Mutating a minibinder against dephospho-CoA kinase

The target is the GTP-dependent dephospho-CoA kinase from Candidatus Bathyarchaeota archaeon.

Target sequence: MKIIYAITPELRKTLKTPFGILLCGTFPESMKKFATIVEERKPPKIVTVGDTVTRNLHRHGISPQLSITDNRSMRKPIRPTIYPVDKIVKVKNPQGTITEEAAKAVHEAILKSEKVQIRVDGEEDLLTIIAVLNSPEKTLVVYGQPYEGMVVVEVTAEKKAEASRILEAMKVRKPK

Starting binder sequence: NLEQARRIFLESLEEYMIAAADFRRSGSPEDRRRYEWERRQFLAAGRELLEVIFGPELVNRILQ

In silico complex, binder last:
Amino acid sequence: MKIIYAITPELRKTLKTPFGILLCGTFPESMKKFATIVEERKPPKIVTVGDTVTRNLHRHGISPQLSITDNRSMRKPIRPTIYPVDKIVKVKNPQGTITEEAAKAVHEAILKSEKVQIRVDGEEDLLTIIAVLNSPEKTLVVYGQPYEGMVVVEVTAEKKAEASRILEAMKVRKPK
Amino acid sequence: NLEQARRIFLESLEEYMIAAADFRRSGSPEDRRRYEWERRQFLAAGRELLEVIFGPELVNRILQ
């Protein structure tokens, strides 16, 4: 297992701000808004990061092309949910980090047309940044904002540049 | 549709009951916050189901 990125205290502050549009409210309310966005924008792919948003999309008949989950909801273990996907990939990704295997798995899954679930041993939240960087433009990357709703990130050149800058600031220093 | 709304309601009920049991066991502020959040989700799912069954106008009149 090789850690290639690690979060810093400065970046924790930056990442508290939603990376995209916050859809506030209860799940029925936020999912109605999300469904409208999907219908209007017709994204080439939908990527979910987190168990709650993944479950909510499936419950509302929206099947993401890539789901990144860790079997936790609101920091509590949950039963693994079986989704109709073509492939399940398991990776290790310790809290506050991005490992080489997790980043590679996200990148490879985004390039495929098949539906993939990545099951993370650890924490999946920072993999949102990898998903934004590697997704085709107009992709919607969706993650949960605990106790507030869900955040929708539309992938643009600007968002990719922002994701790239965040990752550069997270790089683990090479040993000499 | 009705089947989708019913399924969401029943699943949210299960999640709410788990959160309630966790809070009852621990009494912690964090578990209280989860319990209150899941209760809100369950009530919203219930309202959605009632609106599918009876229509939103009748439900709004009764539940306001």
């Amino acid at each position: 297992m090789k850690i290639i990125y690690a979060i810093t205290p400065e970046l924790r502050k930056t990442l508290k701000t939603p990376f995209g549009i916050l859809l506030c409210g209860t799940f029925p309310e936020s999912m109605k808004k999300f469904a409208t966005i999907v219908e209007e924008r017709k994204p080439p792919k939908i990527v979910t990061v987190g168990d709650t948003v993944t479950r909510n999309l499936h419950r509302h008949g929206i099947s993401p092309q890539l789901s990144i989950t860790d079997n936790r909801s609101m920091r509590k273990p949950i039963r693994p949910t079986i989704y109709p996907v073509d492939k399940i990939v398991k990776v290790k990704n310790p809290q506050g980090t991005i490992t080489e295997e997790a980043a590679k798995a996200v990148h490879e899954a985004i390039l495929k047309s098949e539906k993939v679930q990545i099951r993370v041993d650890g924490e999946e939240d920072l993999l949102t940044i990898i998903a934004v960087l590697n997704s085709p433009e107009k992709t919607l990357v969706v993650y949960g904002q605990p106790y507030e709703g869900m955040v929708v990130v539309e992938v643009t050149a600007e968002k990719k540049a922002e994701a790239s800058r965040i990752l550069e600031a997270m790089k683990v220093r090479k040993p000499k | 549709n009705l089947e989708q709304a019913r399924r969401i309601f029943l699943e949210s009920l299960e999640e709410y009951m788990i959160a309630a049991a966790d809070f009852r066991r621990s009494g912690s502020p964090e578990d209280r916050r989860r319990y209150e959040w899941e209760r809100r989700q369950f009530l919203a799912a219930g309202r959605e189901l009632l609106e599918v069954i009876f229509g939103p106008e009748l439900v709004n009149r009764i539940l306001q």

Every structure and every effect on binding described here is a computed prediction, not a measurement.

The first candidate carries E48Q, in the binder's second helix, and the predicted binding call is essentially no change. Binder Glu48 forms a salt bridge with target Lys32. Glutamine has a similar size but no charge, and it only grazes target Pro28, Lys32 and His60. The charge pair therefore seems dispensable when a similar polar side chain takes its place. The starting binder remains the best design so far.

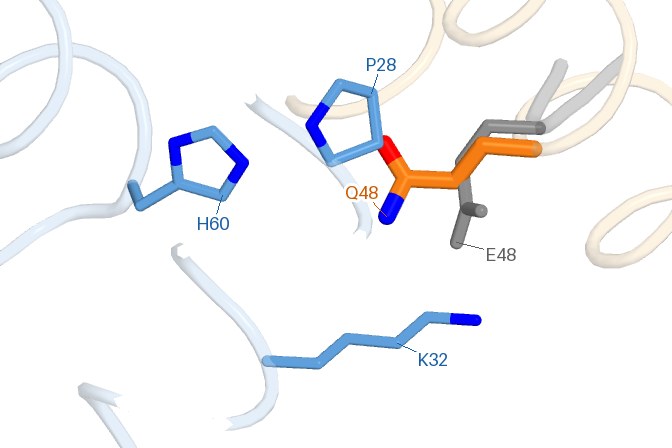
E48Q is shown with the old side chain in gray, the new one in orange, and target Pro28, Lys32 and His60 in blue. Each close-up shows one of several predicted models, with close polar atoms joined by dashes; the description keeps to bonds found in a majority of the models.

R34Q in the binder is expected to raise affinity for the target. Arg34, on the second helix, hydrogen bonds to the backbone of target Met74 and lies against target Met74 and Lys76. Gln34 stays against Met74 and hydrogen bonds to target Tyr147, while binder Asp22 gains a salt bridge with Lys76. Removing a positive charge beside the target's Arg75 and Lys76 plausibly eases repulsion. R34Q is carried forward.

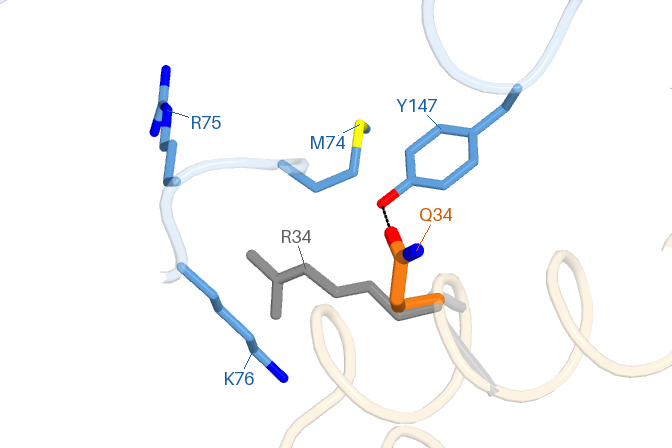
R34Q is shown with target Met74, Arg75, Lys76 and Tyr147.

Summary for R33I: a neutral change in predicted binding. Arg33, on the binder's second helix, rests against target Tyr147, and isoleucine does the same. The aromatic ring may simply need some hydrocarbon beside it, which either side chain can supply. The best design so far keeps Arg33.

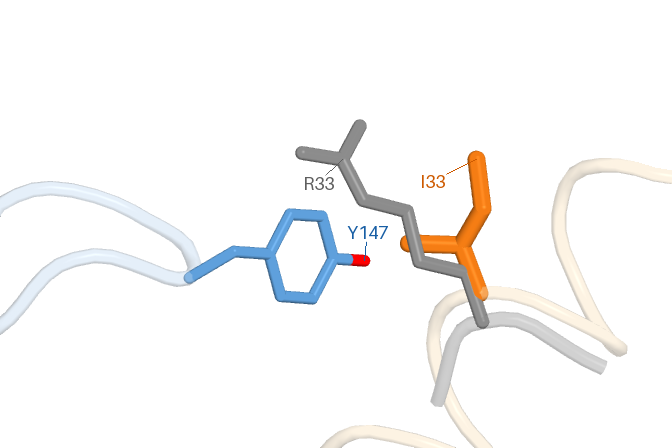
R33I is shown with target Tyr147.

If the binder is given E30W, R33E, R40E and A45E, all in the second helix, it is predicted to bind the target worse. Binder Trp30 skims target Tyr147 just as Glu30 does, and Glu33 preserves the packing on that ring. Binder Glu40 and Glu45 settle against target Thr26 and Pro28, respectively, where the old side chains hardly reach. More contact does not help here, perhaps because the new acidic groups lie near target Glu29, though no single mutation can be blamed. The set is dropped.

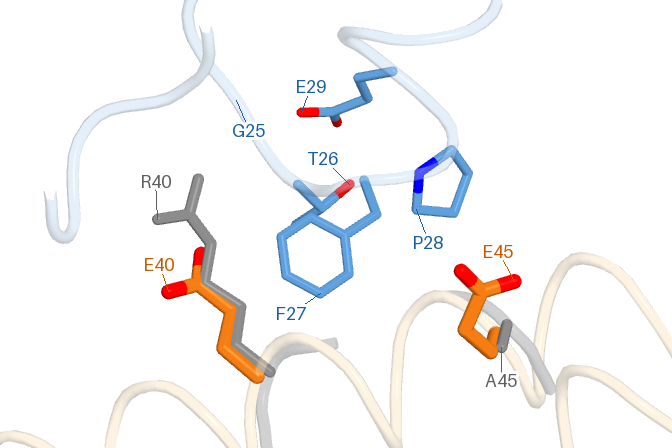
R40E and A45E are shown with target Gly25, Thr26, Phe27, Pro28 and Glu29.

The way I read the prediction, I8V is a large loss for binding. Ile8, on the binder's first helix, fits against target Arg59 and His60. Valine, one carbon smaller, reaches only Arg59, and binder Glu15 also loses its salt bridge to that arginine. Isoleucine may both fill this spot and hold Arg59 where other binder residues can use it. Ile8 stays.

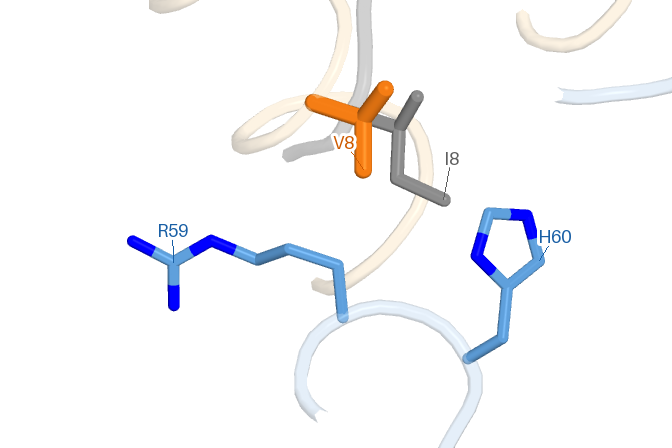
I8V is shown with target Arg59 and His60.

The computed binding call for W37L is a large loss. Trp37, on the binder's second helix, lies against the rings of target Phe27 and Tyr147. With leucine there, the binder has no reliably predicted placement, so its new contacts cannot be described. A reasonable inference is that leucine is too small to replace the broad indole ring between these two parts of the target. Trp37 is retained.

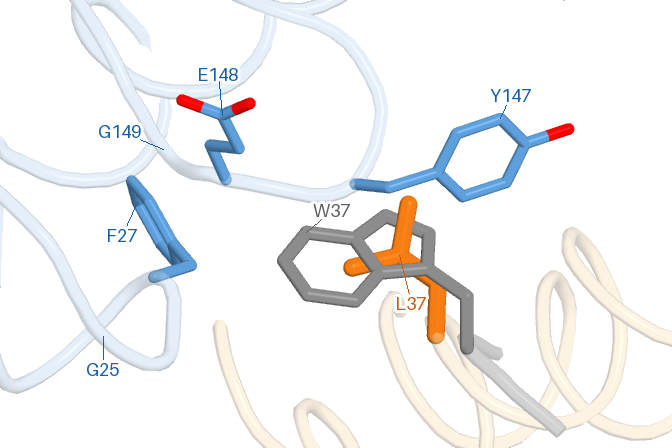
W37L is shown with target Gly25, Phe27, Tyr147, Glu148 and Gly149.

I8L in the binder is expected to lower affinity for the target sharply. The packing of binder Ile8 against target Arg59 and His60 gives way to a complex too uncertain to interpret. Leucine matches isoleucine in size and is similarly hydrophobic, but it branches one carbon farther from the backbone, which suggests that shape matters at this position. The mutation is not kept.

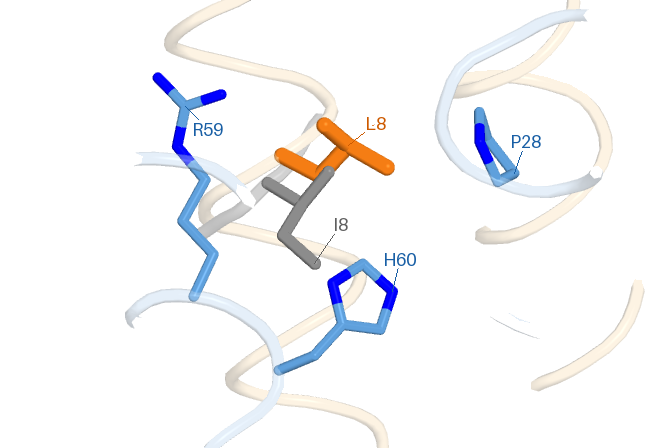
I8L is shown with target Pro28, Arg59 and His60.

Summary for I8M, W37F, Q41I and A45M together: a major predicted setback. The set alters the binder's packing residues Ile8 and Trp37, along with Ala45 at the edge of target Pro28. It also removes binder Gln41, which lies against target Thr26 and Phe27 and hydrogen bonds to the Phe27 backbone, a bond that an isoleucine side chain cannot make. No dependable structure emerges, so the damage cannot be divided among the mutations. None is carried forward.

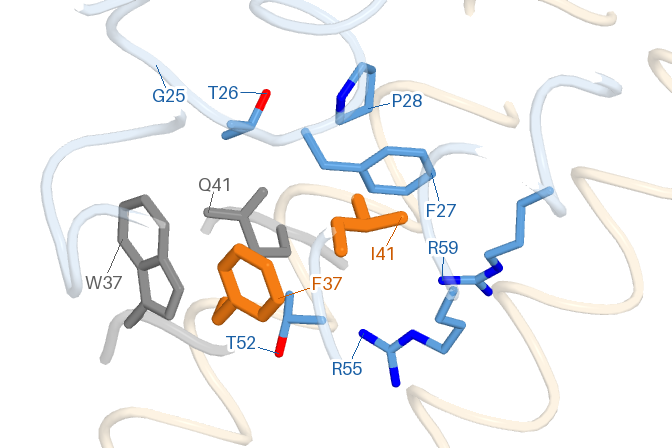
W37F and Q41I are shown with target residues including Thr26, Phe27, Pro28, Arg55 and Arg59.

If the binder is given I8M, E11Q, A44S and A45I, it is predicted to bind the target about as well as before. On its first helix, Met8 touches target Arg59 but not His60, and Gln11 replaces a salt bridge and packing with a hydrogen bond to Arg59. On its second helix, Ser44 adds a hydrogen bond to target Thr26, while Ile45 and Glu48 press against target Pro28.

Elsewhere, binder Glu15 and Asp31 lose their salt bridges to target Arg59 and Lys76, respectively, and binder Trp37 comes off target Phe27. Gains and losses may cancel, so a neutral set does not prove each mutation neutral. The best design so far still carries only R34Q.

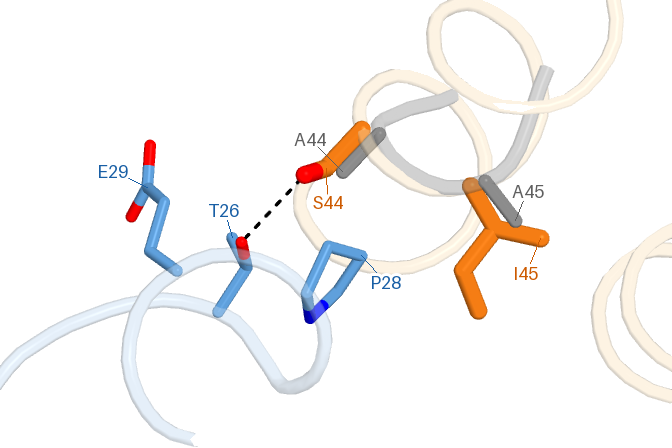
A44S and A45I are shown with target Thr26, Pro28 and Glu29.

As I see it, E15W, W37H, R40M and A45S add up to a large predicted loss for binding. Binder Glu15, on the first helix, pairs with target Arg55 and Arg59, and tryptophan has no charge to offer them. Histidine shrinks the ring at binder position 37, while the replaced Arg40 and Ala45 have only glancing contacts. The candidate cannot be placed on the target with any certainty. Positions 15 and 37 are the likelier causes, but neither is isolated, and the set is discarded.

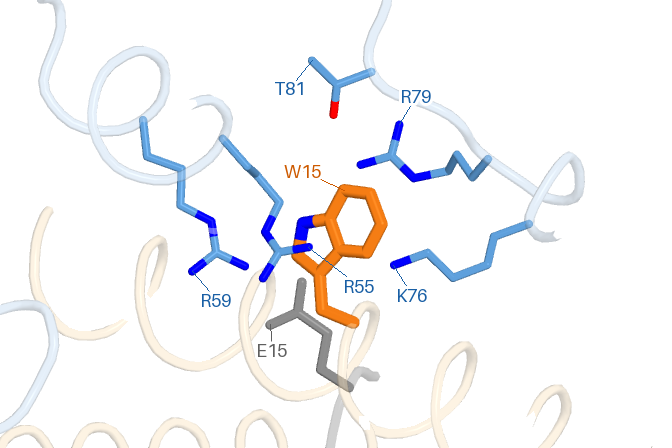
E15W is shown with target Arg55, Arg59, Lys76, Arg79 and Thr81.

The predicted binding call for I8R, D31N, R40L and A44R is a large loss. The modelled complex is unreliable, so any explanation rests on the old contacts. Binder Arg8 would bring positive charge beside target Arg59, and Asn31 would give up the salt bridge to target Lys76. Binder Arg44 might crowd target Thr26 and Pro28, where alanine fits, while Leu40 replaces a residue with little contact. Repulsion and crowding could both contribute, and the best design so far is unchanged.

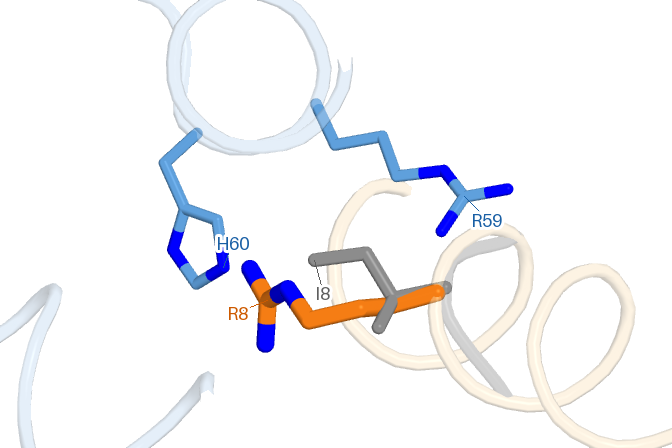
I8R is shown with target Arg59 and His60, with the candidate laid onto the earlier design's pose.

E48H in the binder is expected to lower affinity for the target greatly. Histidine removes the negative charge that pairs with target Lys32, and no trustworthy binding arrangement is found. The missing salt bridge is an insufficient explanation, because E48Q loses it at no apparent cost. The rigid ring may fit poorly here, but the contacts do not settle the matter. Glu48 stays.

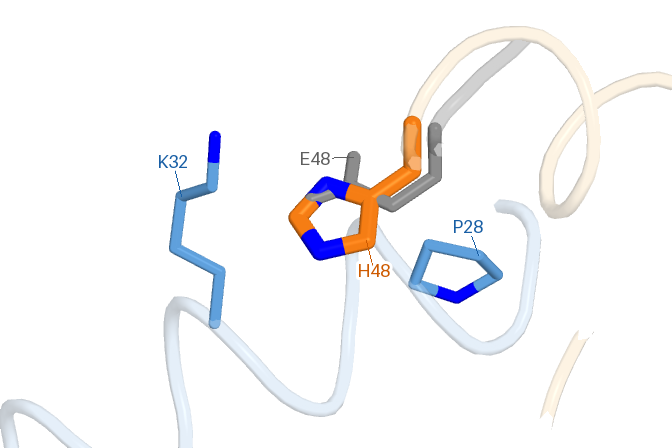
E48H is shown with target Pro28 and Lys32.

Summary for E48D: a neutral change in modelled binding. Aspartate is one carbon shorter than glutamate, yet it still forms the salt bridge with target Lys32. Binder position 48 thus appears to accept either acid or glutamine, with no clear advantage among them. The best design so far keeps Glu48.

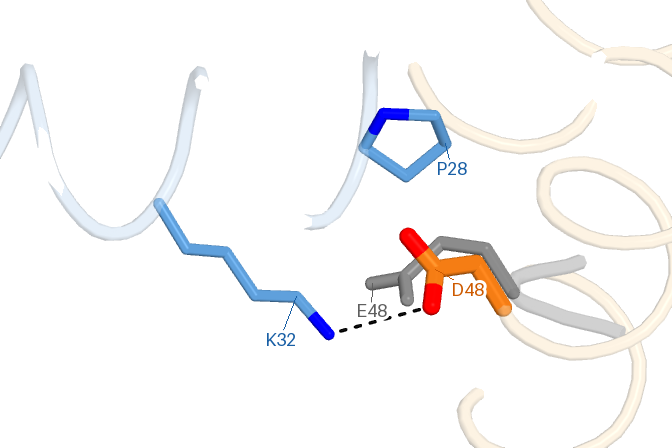
E48D is shown with target Pro28 and Lys32.

If the binder is given Q41N, it is predicted to bind the target better. Like Gln41, binder Asn41 lies against target Thr26 and Phe27 and hydrogen bonds to the Phe27 backbone. The new contact appears one helical turn away, where binder Trp37 now also meets Thr26. The shorter amide may let the second helix sit more snugly while preserving the hydrogen bond. Q41N joins R34Q in the best design so far.

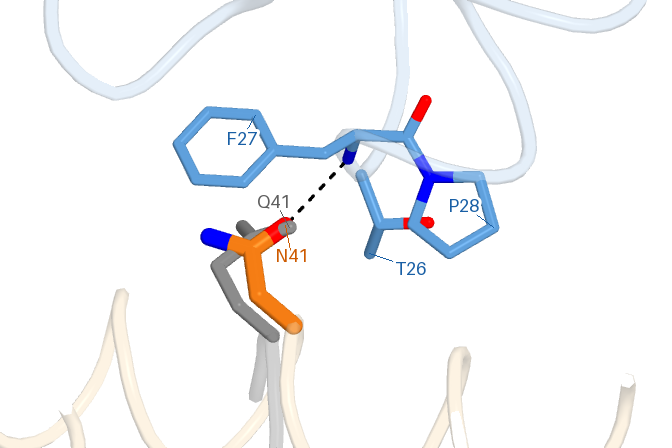
Q41N is shown with target Thr26, Phe27 and Pro28.

The way I see it, E11L, E15D, R40M and A44S together are a predicted gain for binding. On the binder's first helix, Leu11 gives up a salt bridge but still lies along target Arg59, and Asp15 keeps the salt bridges to target Arg55 and Arg59. On the second helix, Met40 makes fuller contact with target Thr26 than arginine does, and Ser44 hydrogen bonds to Thr26 while keeping alanine's packing against Thr26 and Pro28.

Binder Glu30 also gains a salt bridge with target Arg75, although binder Asn41 no longer rests on Thr26. A better fit around Thr26 may contribute, but the credit belongs to the set, and A44S also appears in an earlier neutral candidate. All four mutations are carried forward.

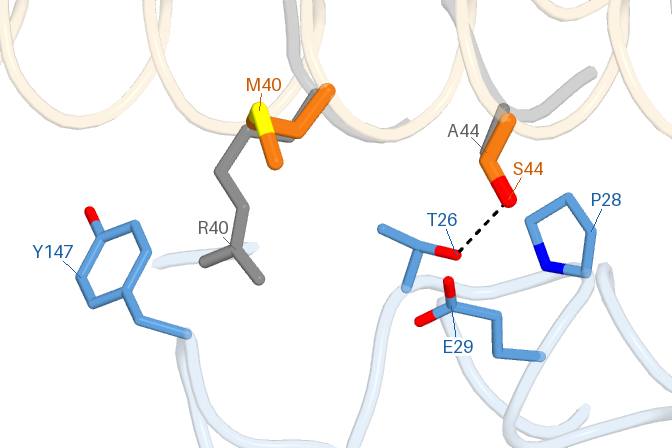
A44S and R40M are shown with target Thr26, Pro28, Glu29 and Tyr147.

The computed binding call for D15P, E30A, N41Q and S44A is a large loss. The binder gives up the acids that pair with target Arg55, Arg59 and Arg75, loses the hydroxyl that bonds to target Thr26, and regains the longer amide beside target Phe27. Proline may also distort the first helix, since its backbone cannot donate a hydrogen bond. The resulting structure is too uncertain to distinguish these causes, and the set is dropped.

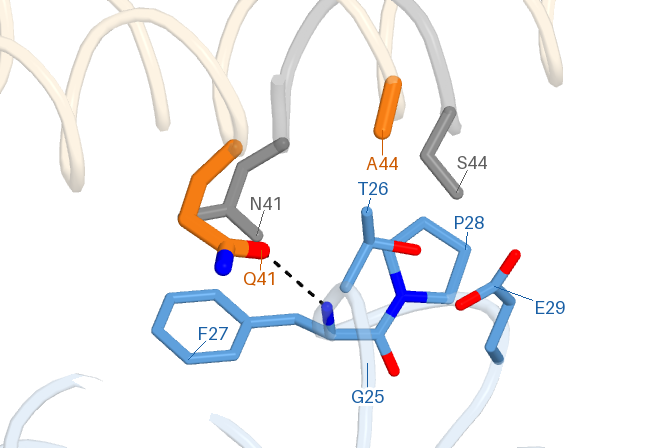
N41Q and S44A are shown with target Gly25, Thr26, Phe27, Pro28 and Glu29.

L11E, D15E, E36R and N41Q in the binder are expected to lower affinity for the target sharply. Binder Glu11 regains its salt bridge with target Arg59, Glu15 pairs with target Arg55 and Arg59, and Gln41 keeps the bond to target Phe27 while touching Thr26 again. Binder position 36 has no consistent target contact before or after. Binder Trp37 trades target Thr26 for Glu148, and the bridge from binder Glu30 to target Arg75 disappears. These shifts do not fully explain so large a drop, and the mutations are not kept.

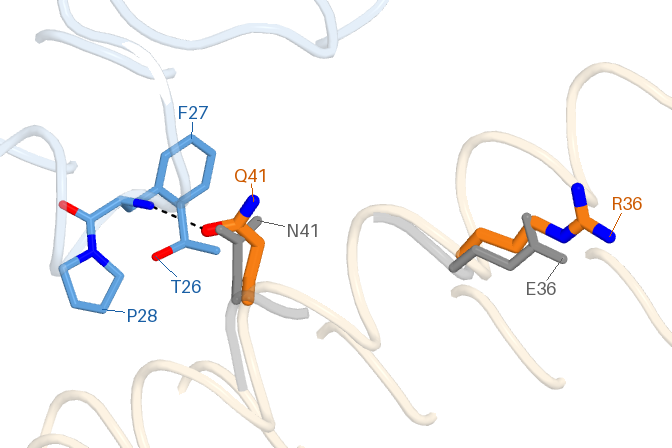
N41Q and E36R are shown with target Thr26, Phe27 and Pro28.

The best design overall carries E11L, E15D, R34Q, R40M, Q41N and A44S. It is predicted to bind far better than the starting binder, and its interface is modelled with confidence.

Final binder sequence: NLEQARRIFLLSLEDYMIAAADFRRSGSPEDRRQYEWERMNFLSAGRELLEVIFGPELVNRILQ

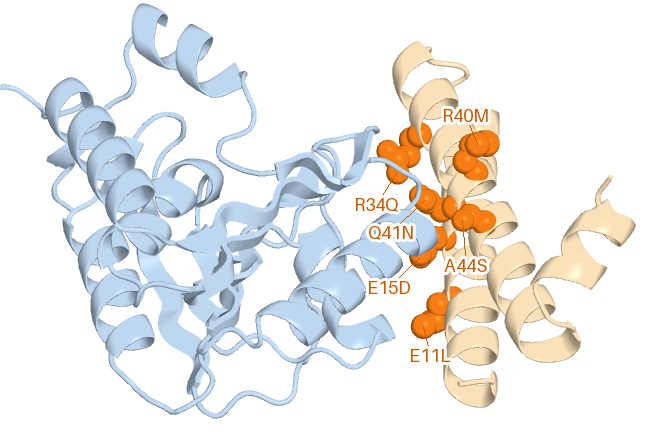
The final complex is shown with the target in pale blue, the binder in pale orange, and the side chains that differ from the start as orange spheres.

On the binder's first helix, the predictions favor isoleucine at position 8 against target Arg59 and His60, and an acid at position 15 facing target Arg55 and Arg59. Leucine can serve at position 11 as part of the favorable set. On the second helix, they favor tryptophan at position 37 against target Thr26, Phe27 and Tyr147, glutamine at 34 beside target Met74 and Tyr147, and asparagine at 41 bonding to the target's Phe27 backbone. Single mutations support each of those three choices. Binder Met40 and Ser44, both on target Thr26, are supported only in combination, and the favored design keeps acids at 30 and 31 opposite target Arg75 and Lys76.

Binder position 33 accepts arginine or isoleucine, and position 48 accepts glutamate, aspartate or glutamine. The predictions argue most directly against valine or leucine at 8, leucine at 37 and histidine at 48. With less certainty, because the mutations come in groups, they also disfavor smaller rings at 37, losing the acid at 15, and placing arginine at 8 or 44.